The target is a PAS domain-containing protein from Emiliania huxleyi.

Target sequence: MASIVLDQGERIVAVNSAWTRLCGFSANEALGSSPKLLQGPKTDTREARAFAEACRLGSASTTLTNYRKDGSPFTHRIRSRRVLDASGRVYYLSEGREVHGGPAGR

Starting minibinder: MSVEEKIEEQLELVEMVKGNPSLVLGLFAQLLMEVKDNEEDKKKVAAAFKEALKKYYPKDKEVIKKHYEIAKEVAPDVDLFPIMEDVIEKFLQ

Structure prediction before any mutation:
Amino acid sequence: MASIVLDQGERIVAVNSAWTRLCGFSANEALGSSPKLLQGPKTDTREARAFAEACRLGSASTTLTNYRKDGSPFTHRIRSRRVLDASGRVYYLSEGREVHGGPAGR
Amino acid sequence: MSVEEKIEEQLELVEMVKGNPSLVLGLFAQLLMEVKDNEEDKKKVAAAFKEALKKYYPKDKEVIKKHYEIAKEVAPDVDLFPIMEDVIEKFLQ
């Protein structure tokens, strides 16, 4: 599963190899950036914002058109959840995959 | 999803974030909360996190102890602490 970890400011602080293969960005390019780096002309930014807001309340899922580094679009199904570290600091754990067959996913 | 599959998924995240012991402990606590009503599953989760702590922090025992003590101060769920205490005590030895 392609995964990233966001800090409380919603900046990427970790990615796995499945994510770098899916999205085409290296870990070095992704770290410190916002997940908005995946957005492009057909990304539903209103849905992306609603997803982020729901994640701040606990957890959410969405399906978005996102873009790899090479500019190719893909249907991106994402689950994310809020986790506290031992000090009470907030992180967001996101898992995603490419979906074939439209935004409804399967 | 089986507890074994949940453990595998959580350990992948632990490996991603092993440079942040505070978050590693948070991931352990989160999974224990998900299985809190099943004694066998709690034992399996505890064993997996003990192995992970030994693997990733063999020389960082005082750091882990400090973060765990902070977690006890900020986390109100007392049902987790006997299990986490046992894992941490064995890791520290």

All structures here are computer models, and every effect on binding is predicted from them rather than measured.

The first trial makes the swap S22H, and predicted affinity decreases sharply. Ser22, in the binder's second helix, sits against target Asp85 and hydrogen bonds to it and to the backbone of Ala86 and Ser87. Histidine still rests on Asp85 and reaches target Leu84, but those hydrogen bonds vanish, as does the one from binder Gln30 to target Arg81. The ring is probably too large for such a close approach.

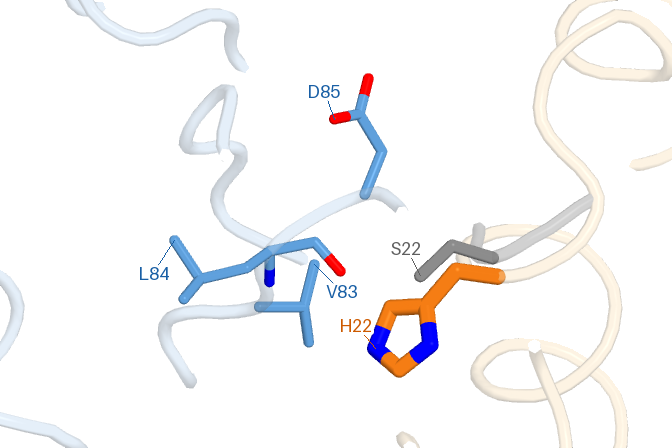
S22H with the old binder laid onto the new pose, showing the old side chain in gray, the new one in orange and target Val83, Leu84 and Asp85 in blue. Each close-up shows one of several predicted models, with close polar atoms joined by dashes; a bond that most other predictions lack is treated as absent in the text.

M84F comes out ahead of the starting design in the prediction. Neither methionine nor phenylalanine at this fifth-helix position keeps contact with the target, and binder Gln10 actually loses its hydrogen bond to target Arg81. The contacts don't explain the gain, though better packing within the binder might. The swap becomes part of the parent sequence, on which the next trial builds.

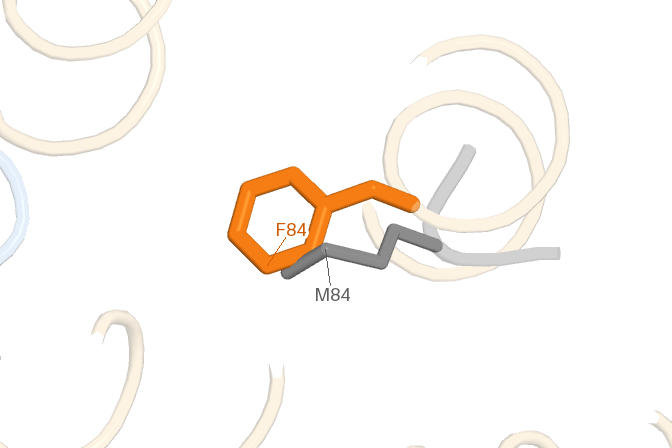
M84F, with no target residue near enough to draw.

With N20W, predicted affinity is far lower. Asn20 lies in the loop between the binder's first two helices and hydrogen bonds to target Tyr91. The tryptophan variant cannot be placed reliably on the target, which suggests that a bulky indole is a poor substitute for this compact polar contact. Asn20 stays.

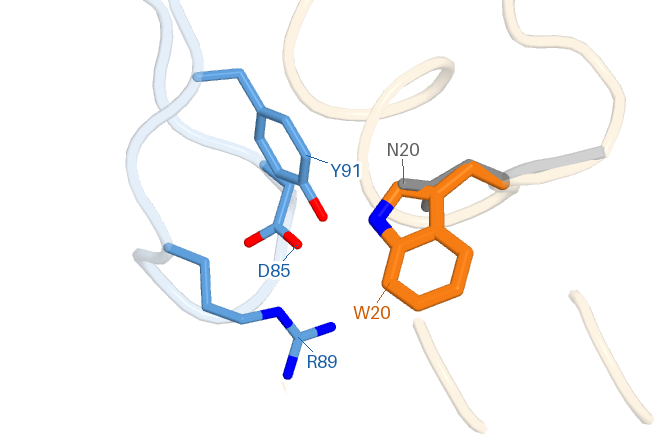
N20W laid onto the earlier design's pose, with target Asp85, Arg89 and Tyr91.

Next comes A29R, and predicted affinity increases. This second-helix position has no persistent target contact before or after. Elsewhere, binder Gln10 regains its hydrogen bond to target Arg81, while binder Ala71 and Val74 come away from target Ala86 and Ser87. That mixed exchange offers no clear cause, but Arg29 is carried forward.

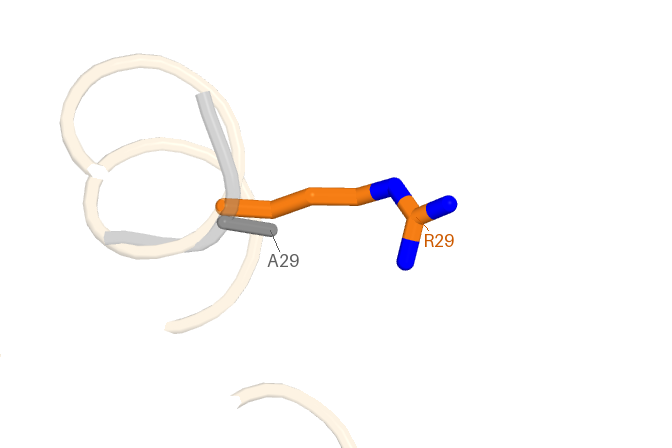
A29R, with no target residue within drawing distance.

M16V comes out behind the parent sequence in the prediction. From the binder's first helix, Met16 spreads across target Ser3, Ile4, Ala14 and Val15. Valine reaches only Ala14 and Val15, and neighbouring binder Val17 loses its contact with target Val5. A short, branched side chain apparently cannot cover these strands as flexible methionine does, and packing gained elsewhere doesn't compensate. Met16 is retained.

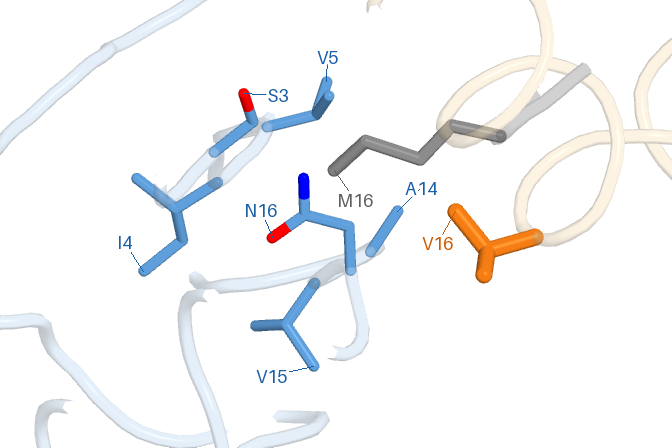
M16V beside target Ser3, Ile4, Val5, Ala14, Val15 and Asn16.

When E9Q and L23Y are made together, predicted affinity decreases greatly. In the parent sequence, first-helix Glu9 lies near the like charge of target Glu95, and second-helix Leu23 rests against target Asp85 and Tyr91. The variant has no trustworthy bound arrangement. Glutamine should ease the repulsion, so crowding by tyrosine is the likelier culprit, but this trial cannot separate the swaps. Neither is kept.

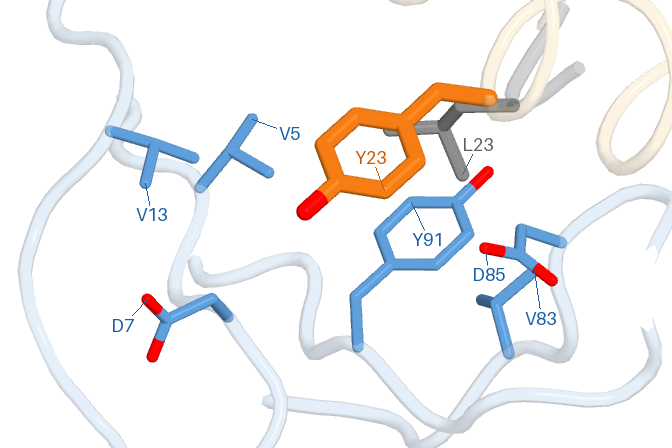
L23Y among target Val5, Asp7, Val13, Val83, Asp85 and Tyr91.

Predicted affinity is much lower for G26P. Binder Gly26 lets the second helix skim the target from Val83 to Ala86. With proline the binder shifts, and this position grazes target Arg81 and Leu93 instead. New polar contacts form with target Ser17 and Arg21, while binder Gln10 and Met16 lose their hold on Arg81 and Ser3. Proline adds bulk and lacks the amide hydrogen a helix needs, and either could upset the fit. Glycine stays.

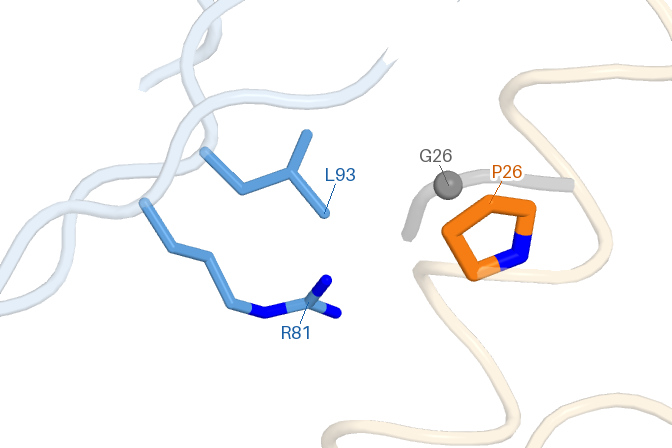
G26P with the old binder laid onto the new pose, near target Arg81 and Leu93.

L23E comes out far behind in the prediction. Leucine's contacts with target Asp85 and Tyr91 give way to a complex too uncertain to interpret. A carboxylate here would presumably be partly buried beside Asp85, paying for both lost water and charge repulsion. The swap is dropped.

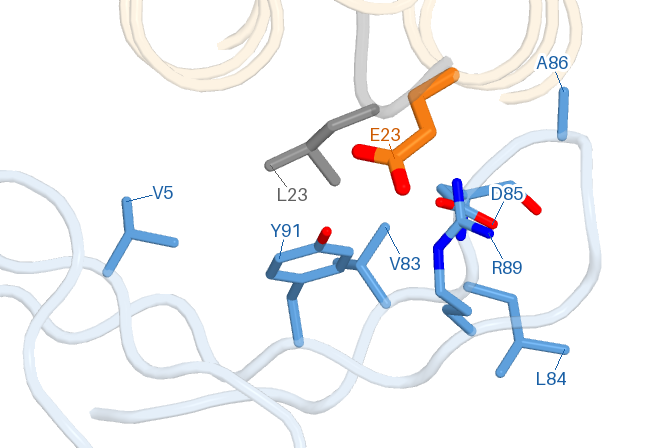
L23E laid onto the earlier design's pose, with target residues including Val5, Val83, Asp85 and Tyr91.

With L23F, predicted affinity decreases steeply. The ring keeps contact with target Tyr91 and reaches Val5 and Val83, but it leaves Asp85, and binder Val17 loses its place on target Val5. Hydrophobicity alone seems insufficient, and leucine's size and shape probably matter too. Leu23 remains.

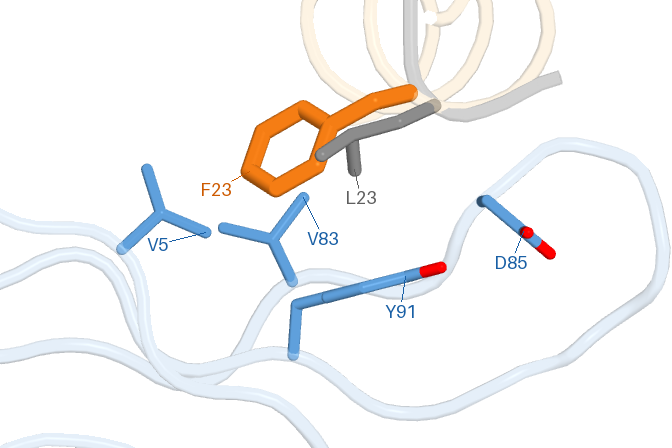
L23F with target Val5, Val83, Asp85 and Tyr91.

Q10Y leaves predicted affinity about the same. Gln10, in the binder's first helix, hydrogen bonds to target Arg81, which tyrosine only brushes. Binder Gln30 also loses its bonds to Arg81 and the backbone of target Arg82. These polar contacts appear to contribute little on balance, perhaps because water can replace them. The parent sequence is unchanged.

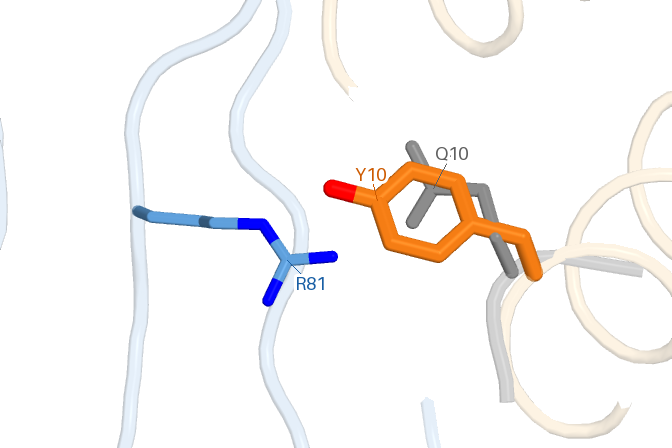
Q10Y next to target Arg81.

Predicted affinity is higher with L27M. On the binder's second helix, Leu27 lies against target Val83, whereas methionine reaches target Leu93, and binder Leu23 now takes up contact with Val83. The unbranched chain plausibly lets these neighbours share the hydrophobic patch more snugly. Met27 joins the parent sequence.

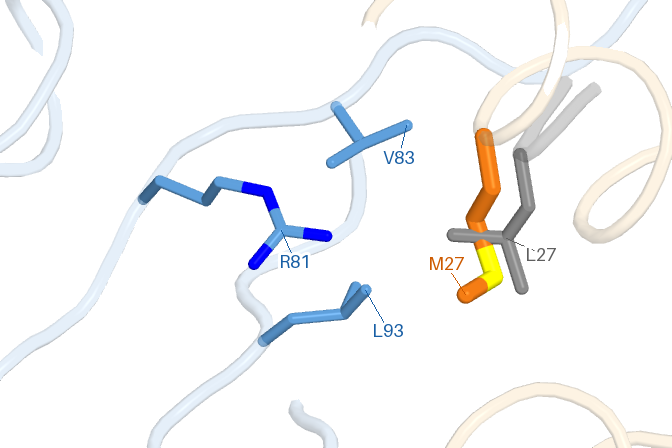
L27M with target Arg81, Val83 and Leu93.

M1K comes out roughly level in the prediction. The binder's N-terminal methionine only glances off target Arg79, and lysine puts a like charge near that arginine. A mobile, solvated chain end can probably absorb the repulsion. The swap is not adopted.

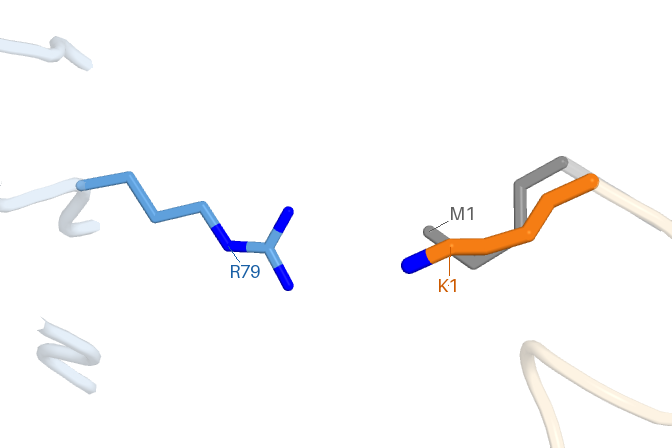
M1K near target Arg79.

L23F is tried again, now alongside Met27, and predicted affinity is far lower. Binder Leu23 at this stage nestles against target Val83 and Tyr91, and with phenylalanine no dependable placement emerges. A more flexible neighbour apparently does not make room for the ring, so leucine stays.

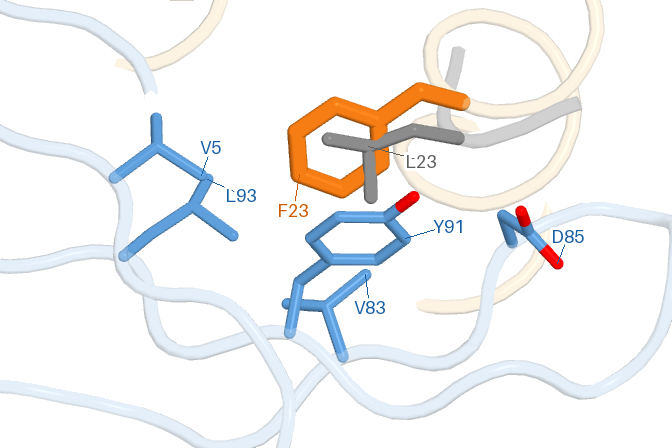
L23F with target Val5, Val83, Asp85, Tyr91 and Leu93.

S22V brings a large decrease in predicted affinity. Valine lies against target Val83 and Asp85 but keeps none of serine's hydrogen bonds to Asp85 and Ala86. The binder shifts, and its Leu23 and Leu25 lose contact with target Val83 and Ala86. Since both histidine and the much smaller valine fare badly, the position likely needs serine's hydroxyl as well as its compactness. Ser22 is retained.

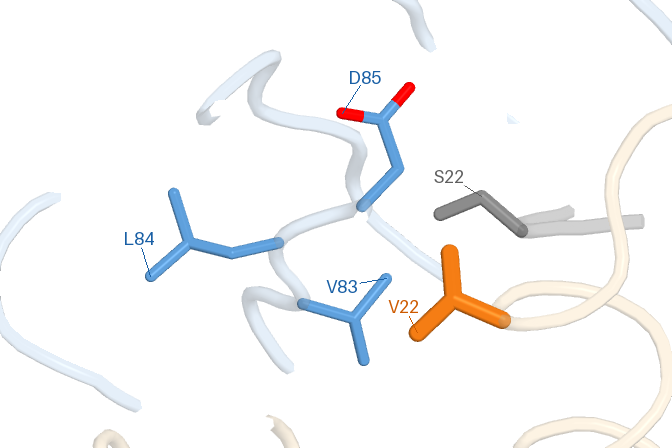
S22V with the old binder laid onto the new pose, beside target Val83, Leu84 and Asp85.

The pair L13F and Q30E comes out ahead in the prediction. First-helix Leu13 makes only marginal contact with the target's sheet, whereas phenylalanine settles onto target Ser3, Val5, Leu93 and Ser94. In the second helix, Glu30 rests on target Val83, giving up glutamine's hydrogen bonds to Arg81 and Arg82. Binder Glu9 gains a salt bridge to Arg81, and binder Arg29 a hydrogen bond to the backbone of target Asp85, although binder Leu23 and Leu25 lose some packing. A ring filling spare space is an attractive explanation, but neither swap is tested alone. Both are carried forward.

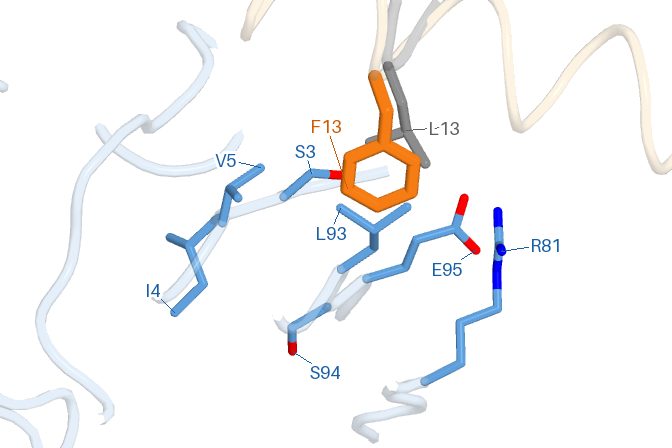
L13F with target residues including Ser3, Val5, Leu93 and Ser94.

Combining R29Y with E30D makes little difference to predicted affinity. Binder Arg29 hydrogen bonds to the backbone of target Asp85 and Ala86, while tyrosine finds no lasting contact. The shorter Asp30 hardly reaches target Val83, where Glu30 rests. Both contacts look dispensable, unless the swaps offset one another. The parent sequence keeps Arg29 and Glu30.

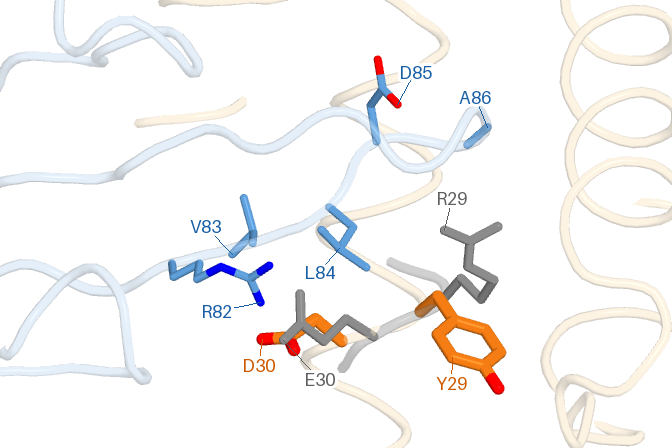
R29Y and E30D alongside target Arg82 through Ala86.

After E9T, predicted affinity is essentially unchanged. Binder Glu9 forms salt bridges with target Arg79 and Arg81 but also presses against the negatively charged target Glu95. Threonine gives up the bridges and scarcely meets Glu95, so lost attraction and relieved repulsion may cancel. Glu9 stays.

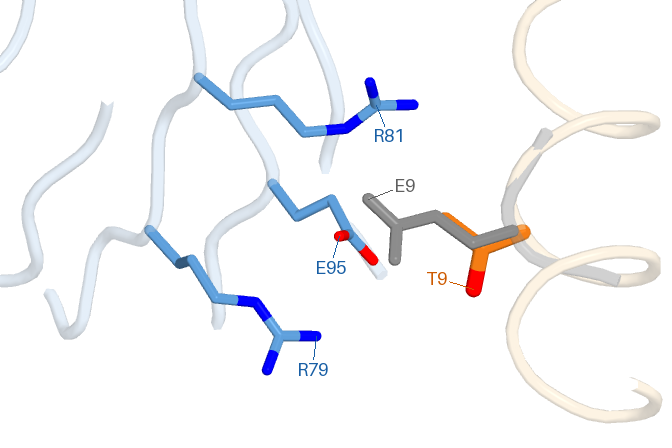
E9T with target Arg79, Arg81 and Glu95.

The best design overall carries L13F, L27M, A29R, Q30E and M84F. Its predicted affinity is far higher than that of the starting design, and its interface is modelled with confidence.

Final minibinder: MSVEEKIEEQLEFVEMVKGNPSLVLGMFRELLMEVKDNEEDKKKVAAAFKEALKKYYPKDKEVIKKHYEIAKEVAPDVDLFPIFEDVIEKFLQ

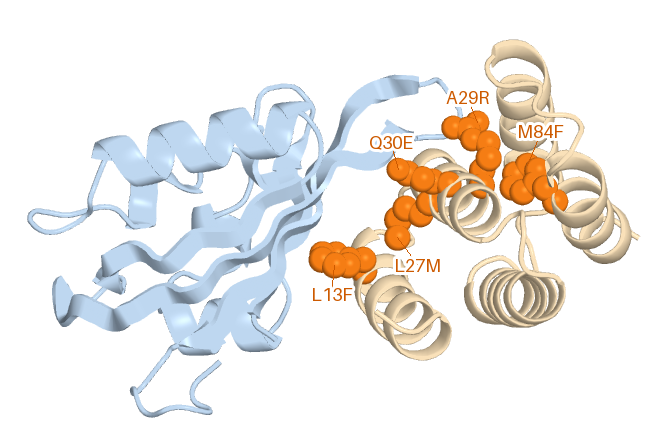
The final complex, with the target in pale blue, the binder in pale orange and side chains that differ from the start as orange spheres.

For this target, the predictions favor a binder that covers the hydrophobic face of the sheet and makes precise hydrogen bonds beside it. The cover comes from a long, flexible Met16 over target Ser3, Ile4, Ala14 and Val15, from Met27 on target Leu93, and from Leu23 against target Asp85 and Tyr91. Binder Phe13 adds an aromatic surface over target Val5 and Leu93, though its benefit is seen only together with Glu30. The polar anchors are small: binder Ser22 bonds to target Asp85 and the Ala86 backbone, and binder Asn20 to target Tyr91.

Binder Arg29 and Phe84 are also favored, for reasons the contacts leave open, while binder positions 1, 9 and 10, and 29 and 30 as a pair, tolerate the alternatives tried. The predictions argue against shortening Met16 to valine, putting a bulky ring at position 20, giving up the small hydroxyl side chain at 22, placing an aromatic or acidic residue at 23, or replacing Gly26 with proline.